Interviewer: The target is a CdaR family transcriptional regulator from Paenibacillus.

Target sequence: MILFISHTLMAFLHNGQHTAKTSSELNIHKNTLLYRVNKIKKLLNSSLDEGDELFSYQLSFKILDYMSSQL

Starting nanobody: QVQLQESGGGLVQPGGSLRLSCAASGFTFSDAVHGWFRQAPGKEREFVAASLSALGLINYADSVKGRFTISTDNAKNTVYLQMNSLNSGDTAVYYCAALLDDYDDDDDDELKEYWGQGTQVTVSS

In silico complex, binder last:
Amino acid sequence: MILFISHTLMAFLHNGQHTAKTSSELNIHKNTLLYRVNKIKKLLNSSLDEGDELFSYQLSFKILDYMSSQL
Amino acid sequence: QVQLQESGGGLVQPGGSLRLSCAASGFTFSDAVHGWFRQAPGKEREFVAASLSALGLINYADSVKGRFTISTDNAKNTVYLQMNSLNSGDTAVYYCAALLDDYDDDDDDELKEYWGQGTQVTVSS
Repeated sequence: MILFISHTLMAFLHNGQHTAKTSSELNIHKNTLLYRVNKIKKLLNSSLDEGDELFSYQLSFKILDYMSSQL
Repeated sequence: QVQLQESGGGLVQPGGSLRLSCAASGFTFSDAVHGWFRQAPGKEREFVAASLSALGLINYADSVKGRFTISTDNAKNTVYLQMNSLNSGDTAVYYCAALLDDYDDDDDDELKEYWGQGTQVTVSS
């Protein structure tokens, strides 16, 4: 089963970074989810929480776009 | 086999510009995370820029914001780093990196991290 990096990240952010909820949605183990998210954070050099206000705004906007496309 | 090849480095005067290229082979860029990192002599490797082009997410180090631009050309499987307003603090070896899902492993959902060999950028008067 193919699990895209973009889908992993958007599901994680859409679920408020809740590991159990996201792993259930993606039908993968929590350890697999955490491994993938940590690798993505490392290369993006972002905690996905705070730091750069503009980057946080980008993430919020992407989550809203993702939610809209699910309708 | 995945390979990354940087090019475009060289010697430039302060205030000048360079464009680095990172050509990829062995995979298509459509859902990869791409990054640029640099290492000056005697220093640890530091983050410069990264993007996840499928979502339009881009992040820059504070020291390069407004001066450097990361971009991709999916038709050429190439990632670029446009570097403007260069100063002596930008002198380093620049490495491109990619994070992608390697589908060739049967039961392995492991993300693979790939690095180029580096290209030297030198800013001097």

Designer: All structures and outcomes here come from computation, and none has been measured in an experiment.

Interviewer: With each chain numbered sequentially, the first design edits the binder's Asp31 to Asn in CDR1, plus Ile58 to Thr and Asn59 to His in CDR2. What happens?

Designer: Predicted affinity decreases sharply, and the binder cannot be placed reliably. In the starting design, Asp31 hydrogen-bonds to the target's Ile5 backbone and Ser6, Asn59 bonds to the target's backbone at Leu44 and Asn45, and Ile58 is peripheral. Disturbing either polar anchor could be costly, but the edits cannot be judged separately.

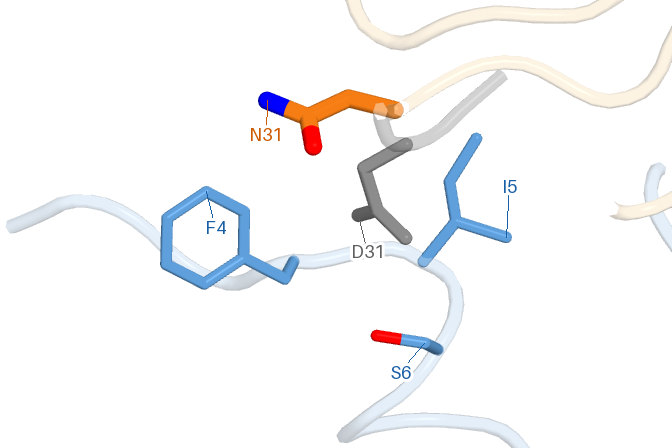
Asp31 to Asn, overlaid on the earlier pose near target Phe4, Ile5 and Ser6, with the old side chain gray, the new orange and the target blue. These views use one predicted model apiece and draw its polar contacts as dashes; the description keeps to bonds found in a majority of the models.

Interviewer: What about Glu110 to Asp in CDR3?

Designer: Predicted affinity is essentially unchanged. Either acid only grazes the target's Tyr35, so a shorter side chain probably has little to lose. The starting design remains the incumbent.

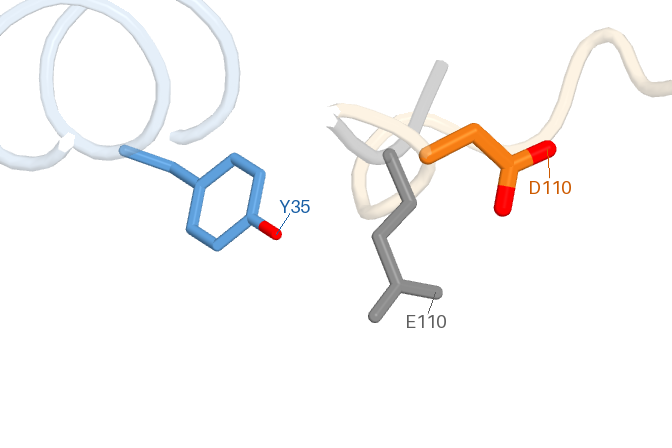
Glu110 to Asp beside target Tyr35.

Interviewer: And Glu113 to Gln, also in CDR3?

Designer: There is a large decrease in predicted affinity, with no dependable pose. Glu113 only brushes the target's Lys39 and Leu43, so direct contacts explain little. Gln keeps the size but drops the charge, which suggests that attraction to nearby target lysines matters.

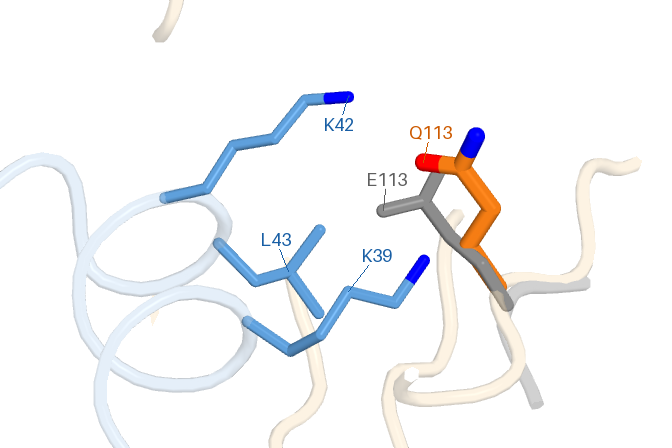
Glu113 to Gln, overlaid on the earlier pose near target Lys39, Lys42 and Leu43.

Interviewer: How does Ala50 to Thr in CDR2 fare, together with Tyr103 to Arg and Asp109 to Thr in CDR3?

Designer: Predicted affinity decreases greatly, and the placement is uncertain. In the incumbent, Ala50 meets the target's Leu44, Tyr103 its Ile2, and Asp109 its Thr32, with a backbone hydrogen bond to its Arg36. Thr50 might crowd a tight spot, but any of the edits could be responsible.

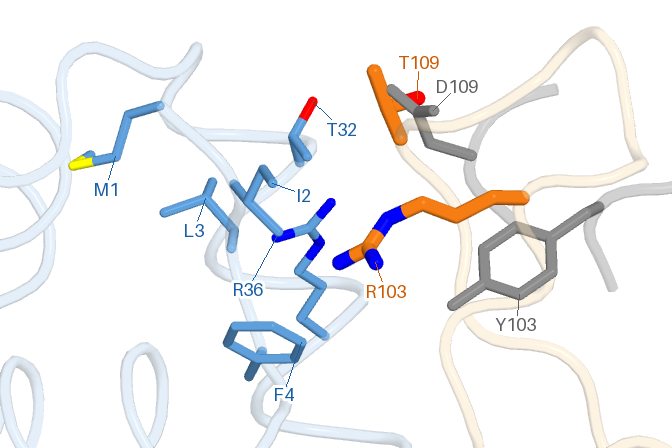
Asp109 to Thr and Tyr103 to Arg, with target Met1 through Phe4, Thr32 and Arg36.

Interviewer: What does Ile58 to Glu do alone?

Designer: It decreases predicted affinity and leaves the pose in doubt. Ile58 makes only glancing contact with the target's Phe55 and Gln58, too little to explain the result.

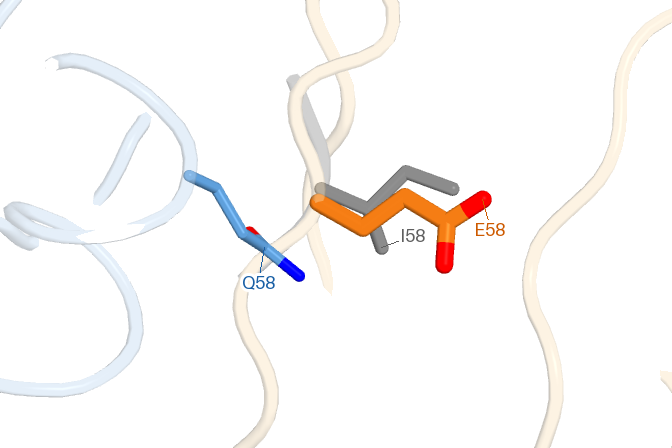
Ile58 to Glu near target Gln58.

Interviewer: And Val33 to Ile in CDR1?

Designer: Predicted affinity increases. Val33 rests against the target's Leu43 and Leu44. Ile keeps those contacts and also reaches the target's Ile5 and Ile40, while the binder's Leu99 gains contact with target Leu43. The extra carbon seems to fill space in a hydrophobic patch between helices. This design becomes the incumbent.

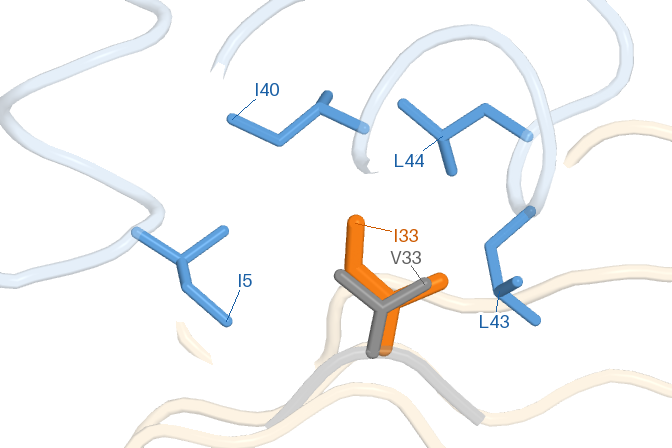
Val33 to Ile among target Ile5, Ile40, Leu43 and Leu44.

Interviewer: From there, what comes of Asp109 to Arg?

Designer: Predicted affinity holds about level. Asp109 now only skims the target, whereas Arg lies against target Phe4 and makes a backbone hydrogen bond to target Arg36. The binder's Asp101 also reaches that Phe4 but loses its salt bridge to Arg36, and Tyr103 leaves target Ile2. Gains and losses appear to cancel, and the incumbent stays.

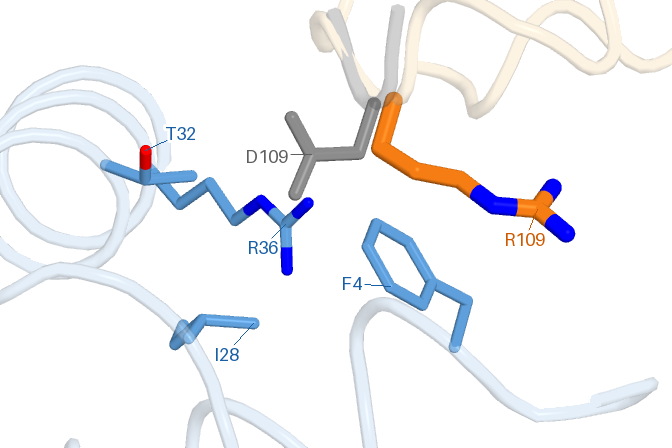
Asp109 to Arg with target Phe4, Ile28, Thr32 and Arg36.

Interviewer: What about Asp101 to Phe in CDR3?

Designer: A steep decrease in predicted affinity follows, and no trustworthy pose emerges. In this incumbent, Asp101 forms a salt bridge with the target's Arg36. An uncharged ring cannot replace that pairing, which this arrangement of the loop probably depends on.

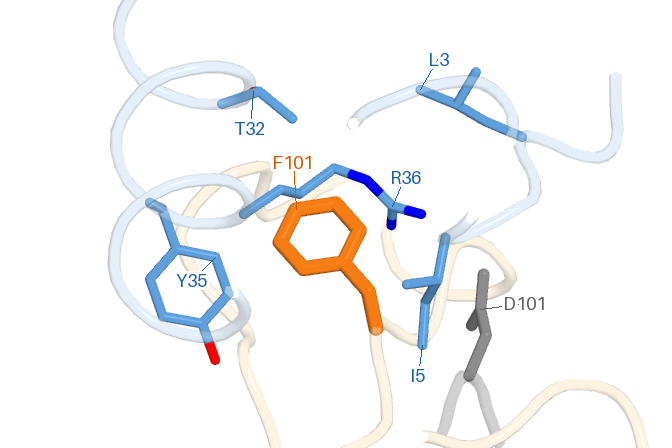
Asp101 to Phe, overlaid on the earlier pose near target Leu3, Ile5, Thr32, Tyr35 and Arg36.

Interviewer: And Leu55 to Phe in CDR2?

Designer: Predicted affinity decreases. Phe keeps Leu's contacts with the target's Ser6 and Met10, but the backbone hydrogen bond to target Lys62 disappears. The binder's Leu57 and Ile58 also lose hold of target Gln58. The bulkier ring may shift CDR2, outweighing a new contact between Asp101 and target Phe4.

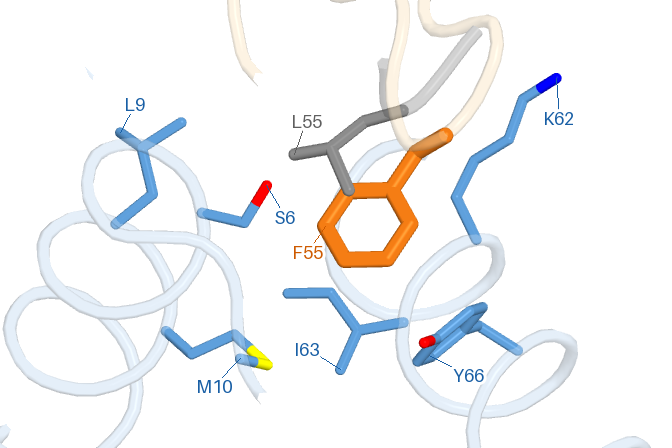
Leu55 to Phe with target Ser6, Leu9, Met10, Lys62, Ile63 and Tyr66.

Interviewer: How does Glu113 to Thr turn out?

Designer: The decrease in predicted affinity is large. In the current incumbent, Glu113 forms salt bridges with the target's Lys39 and Lys42 and leans on its Leu43. Thr, short and neutral, loses the bridges and scarcely reaches that helix. Tyr103 also parts from target Ile2.

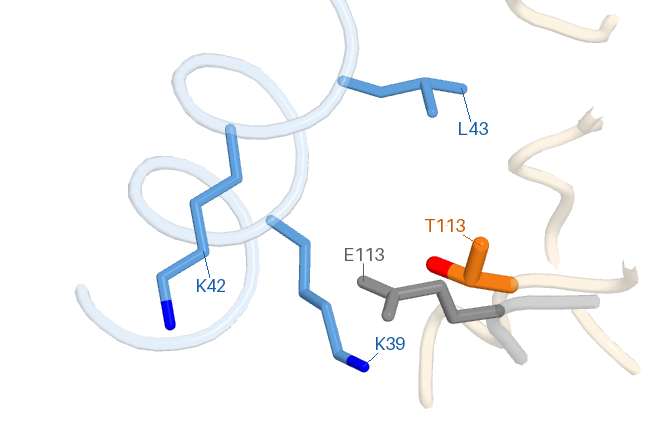
Glu113 to Thr facing target Lys39, Lys42 and Leu43.

Interviewer: And Glu113 to Tyr?

Designer: Again predicted affinity decreases sharply, this time without a credible pose. Tyr has reach but no charge to pair with the target's Lys39 and Lys42. Gln, Thr and Tyr differ widely in size, so the missing negative charge is the likeliest common cause.

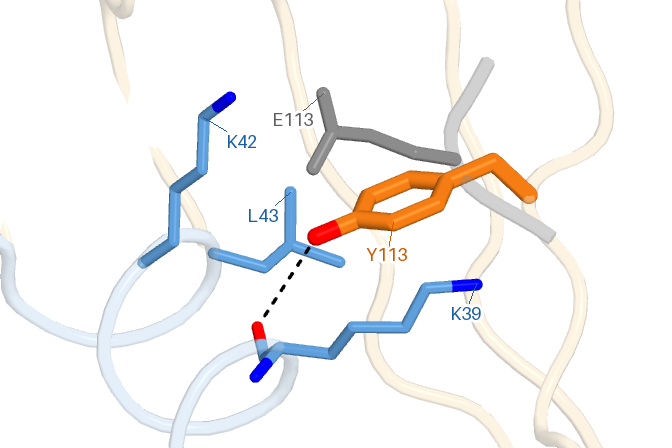
Glu113 to Tyr facing target Lys39, Lys42 and Leu43.

Interviewer: What happens with His34 to Phe in CDR1, Leu57 to Ile in CDR2 and Asp109 to Arg together?

Designer: Predicted affinity increases, making this the incumbent. Neither residue at 34 touches the target consistently. Ile57 keeps target Leu59 and trades target Gln58 and Lys62 for the hydrophobic Leu54. Arg109 and Asp101 both meet target Phe4, and Asp101 gives up its salt bridge to target Arg36. Since Arg109 alone makes little difference, the gain probably needs at least one of the other edits, though neither is isolated.

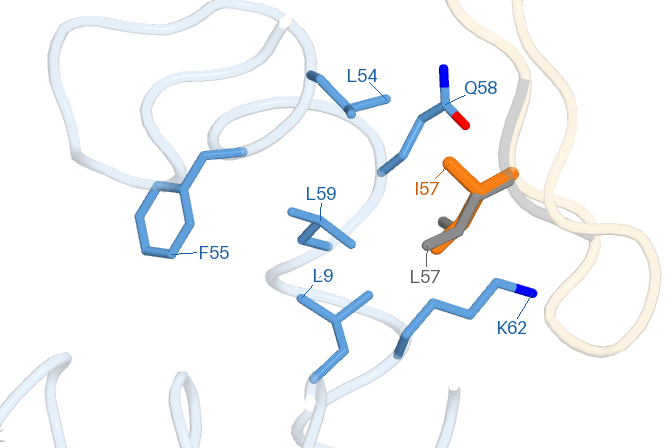
Leu57 to Ile with target Leu9, Leu54, Phe55, Gln58, Leu59 and Lys62.

Interviewer: What about Leu99 to Val in CDR3?

Designer: Predicted affinity decreases substantially. Leu99 spans the target's Lys39, Ile40 and Leu43, while Val reaches only Leu43, and the binder's Glu113 loses its contact with that leucine. Val is hydrophobic too, but apparently too short to cover this helix face.

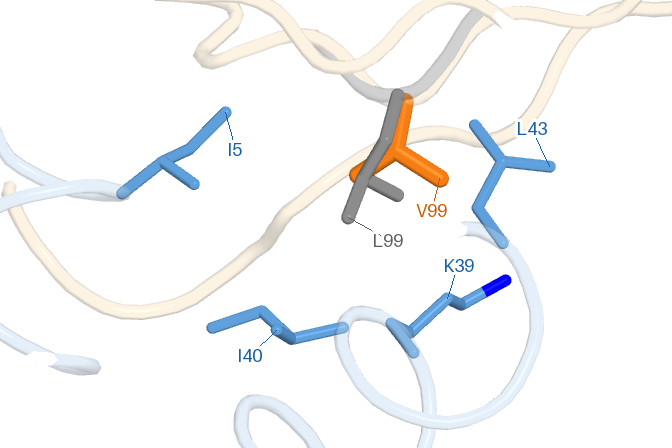
Leu99 to Val with target Ile5, Lys39, Ile40 and Leu43.

Interviewer: And Ala50 to Leu?

Designer: It brings a large decrease in predicted affinity, and the binder's position becomes unreliable. Ala50 already touches the target's Leu44 with just a methyl group, so there is probably no room for Leu.

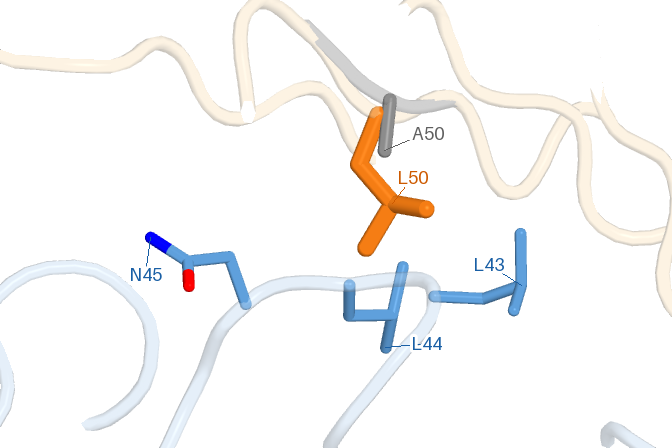
Ala50 to Leu, overlaid on the earlier pose near target Leu43, Leu44 and Asn45.

Interviewer: Take Asp31 to Leu with two CDR3 edits, Leu99 to Phe and Leu111 to Val. What is the result?

Designer: Predicted affinity decreases heavily, with no convincing pose. Asp31 hydrogen-bonds to the target's backbone from Phe4 to Ser6, which a Leu side chain cannot do. The other edits enlarge Leu99, beside target Ile40, and shorten Leu111, which contacts target Phe4, Ile5, Arg36 and Ile40. Each could plausibly contribute.

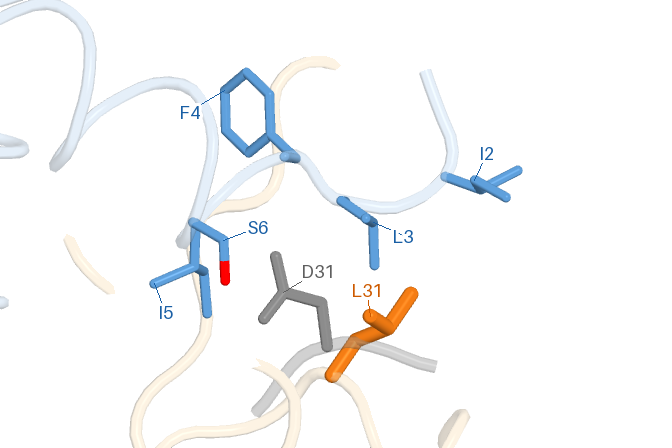
Asp31 to Leu, overlaid on the earlier pose near target Ile2, Leu3, Phe4, Ile5 and Ser6.

Interviewer: What about Ile33 to Val, Tyr103 to Glu and Arg109 to Asp?

Designer: Together they decrease predicted affinity by a wide margin. Val33 no longer reaches the target's Ile5 and Ile40, Leu99 loses target Leu43, and Asp109 leaves target Phe4. Position 103 only grazes target Met1 either way. The thinner hydrophobic contact fits the earlier benefit of Ile33, but its share of this loss is unknown.

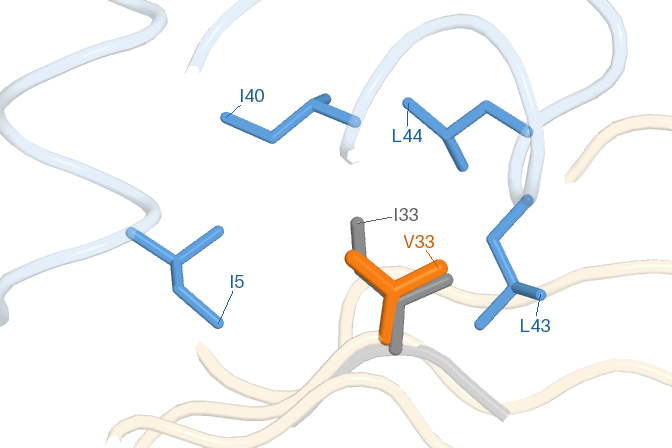
Ile33 to Val among target Ile5, Ile40, Leu43 and Leu44.

Interviewer: How does Asp101 to Phe fare on the present incumbent?

Designer: Here predicted affinity increases, and the edit is carried forward. Asp101 now lies against the target's Phe4 with no salt bridge left to sacrifice, and an aromatic ring should suit that neighbour better than an acid does. The binder's Glu110 also gains a salt bridge to target Arg36. The changed surroundings probably explain why the same edit has opposite effects.

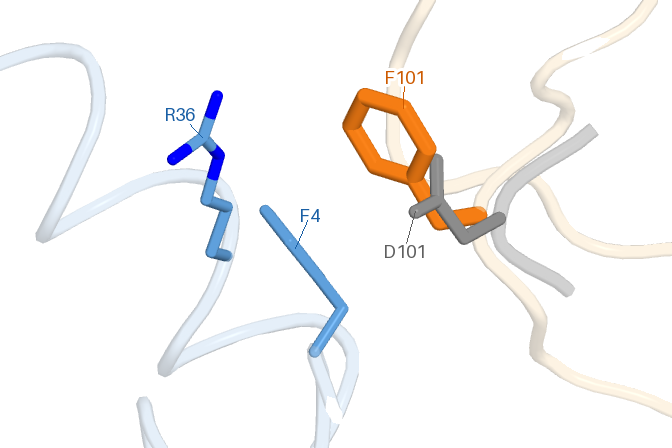
Asp101 to Phe with target Phe4 and Arg36.

Interviewer: And Gly35 to Ala in CDR1, with Ile58 to Glu and, in CDR3, Leu100 to Ala?

Designer: Predicted affinity decreases. Positions 35 and 100 stay at the fringes of target Leu43 and Ile5, respectively. Glu58 gains a backbone hydrogen bond to target Gln58, and Tyr103 meets target Phe4. However, the framework's Phe37 loses target Leu43, and Glu113 no longer nestles against target Lys39. Those losses may dominate, but no single edit can be blamed.

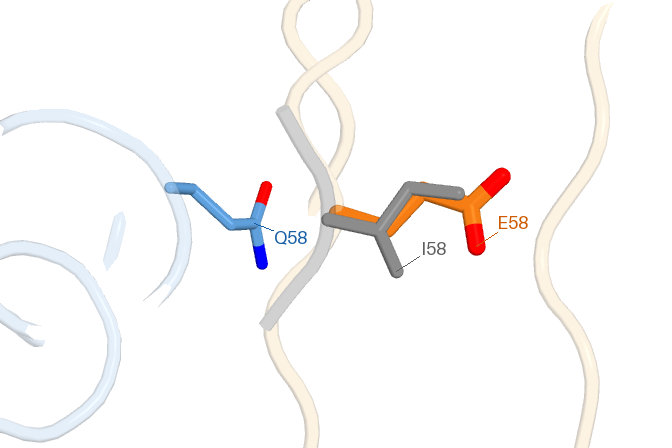
Ile58 to Glu near target Gln58.

Interviewer: What does Leu100 to Ala do by itself?

Designer: That also decreases predicted affinity. Both side chains hardly touch the target's Ile5, yet Tyr103 loses its hydrogen bond to the backbone of target Met1. Leu100 may therefore help indirectly, by supporting the shape of CDR3.

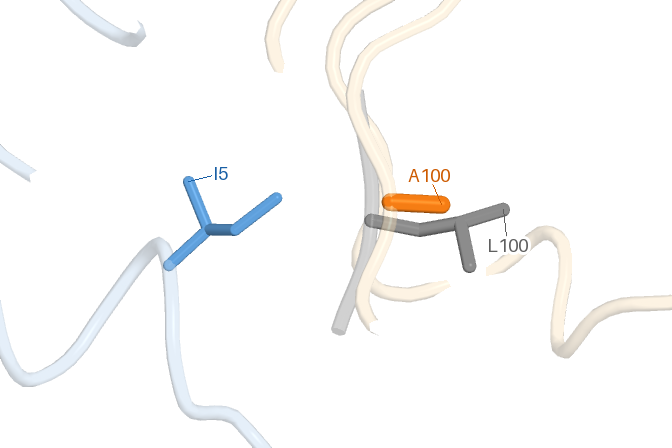
Leu100 to Ala near target Ile5.

Interviewer: Which design is best overall?

Designer: It carries Val33 to Ile, His34 to Phe, Leu57 to Ile, Asp101 to Phe and Asp109 to Arg. Its predicted affinity increases greatly over the start, though the modelled interface is only moderately certain.

Final sequence: QVQLQESGGGLVQPGGSLRLSCAASGFTFSDAIFGWFRQAPGKEREFVAASLSALGIINYADSVKGRFTISTDNAKNTVYLQMNSLNSGDTAVYYCAALLFDYDDDDDRELKEYWGQGTQVTVSS

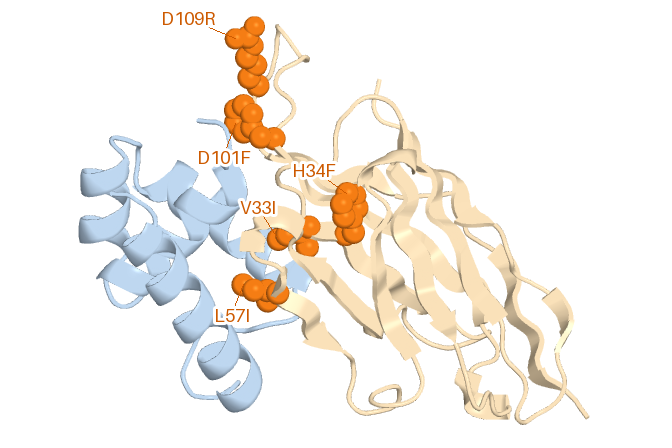
The whole final complex, with the target pale blue, the binder pale orange and side chains that differ from the start as orange spheres.

Interviewer: What does this target want from a binder?

Designer: The predictions favor closely fitted hydrophobic side chains over the target's Ile5, Ile40, Leu43 and Leu44. On the binder, that means Ile at 33, Leu at 99 and a small Ala at 50, with Phe37, Phe47, Leu52 and Leu111 also touching the patch.

Around it, they favor an acid at 113 for the target's Lys39 and Lys42. The best model also keeps Asp31 and Asn59 bonded to the target's backbone, although neither is tested alone. Phe at 101 suits the target's Phe4, but seemingly only once that position no longer pairs with target Arg36, which Glu110 engages instead.

They disfavor neutralizing 113, shortening 99, or putting Leu at 50 or Phe at 55. Even Ile58 to Glu and Leu100 to Ala decrease predicted affinity, so a residue with little target contact is not necessarily free to change.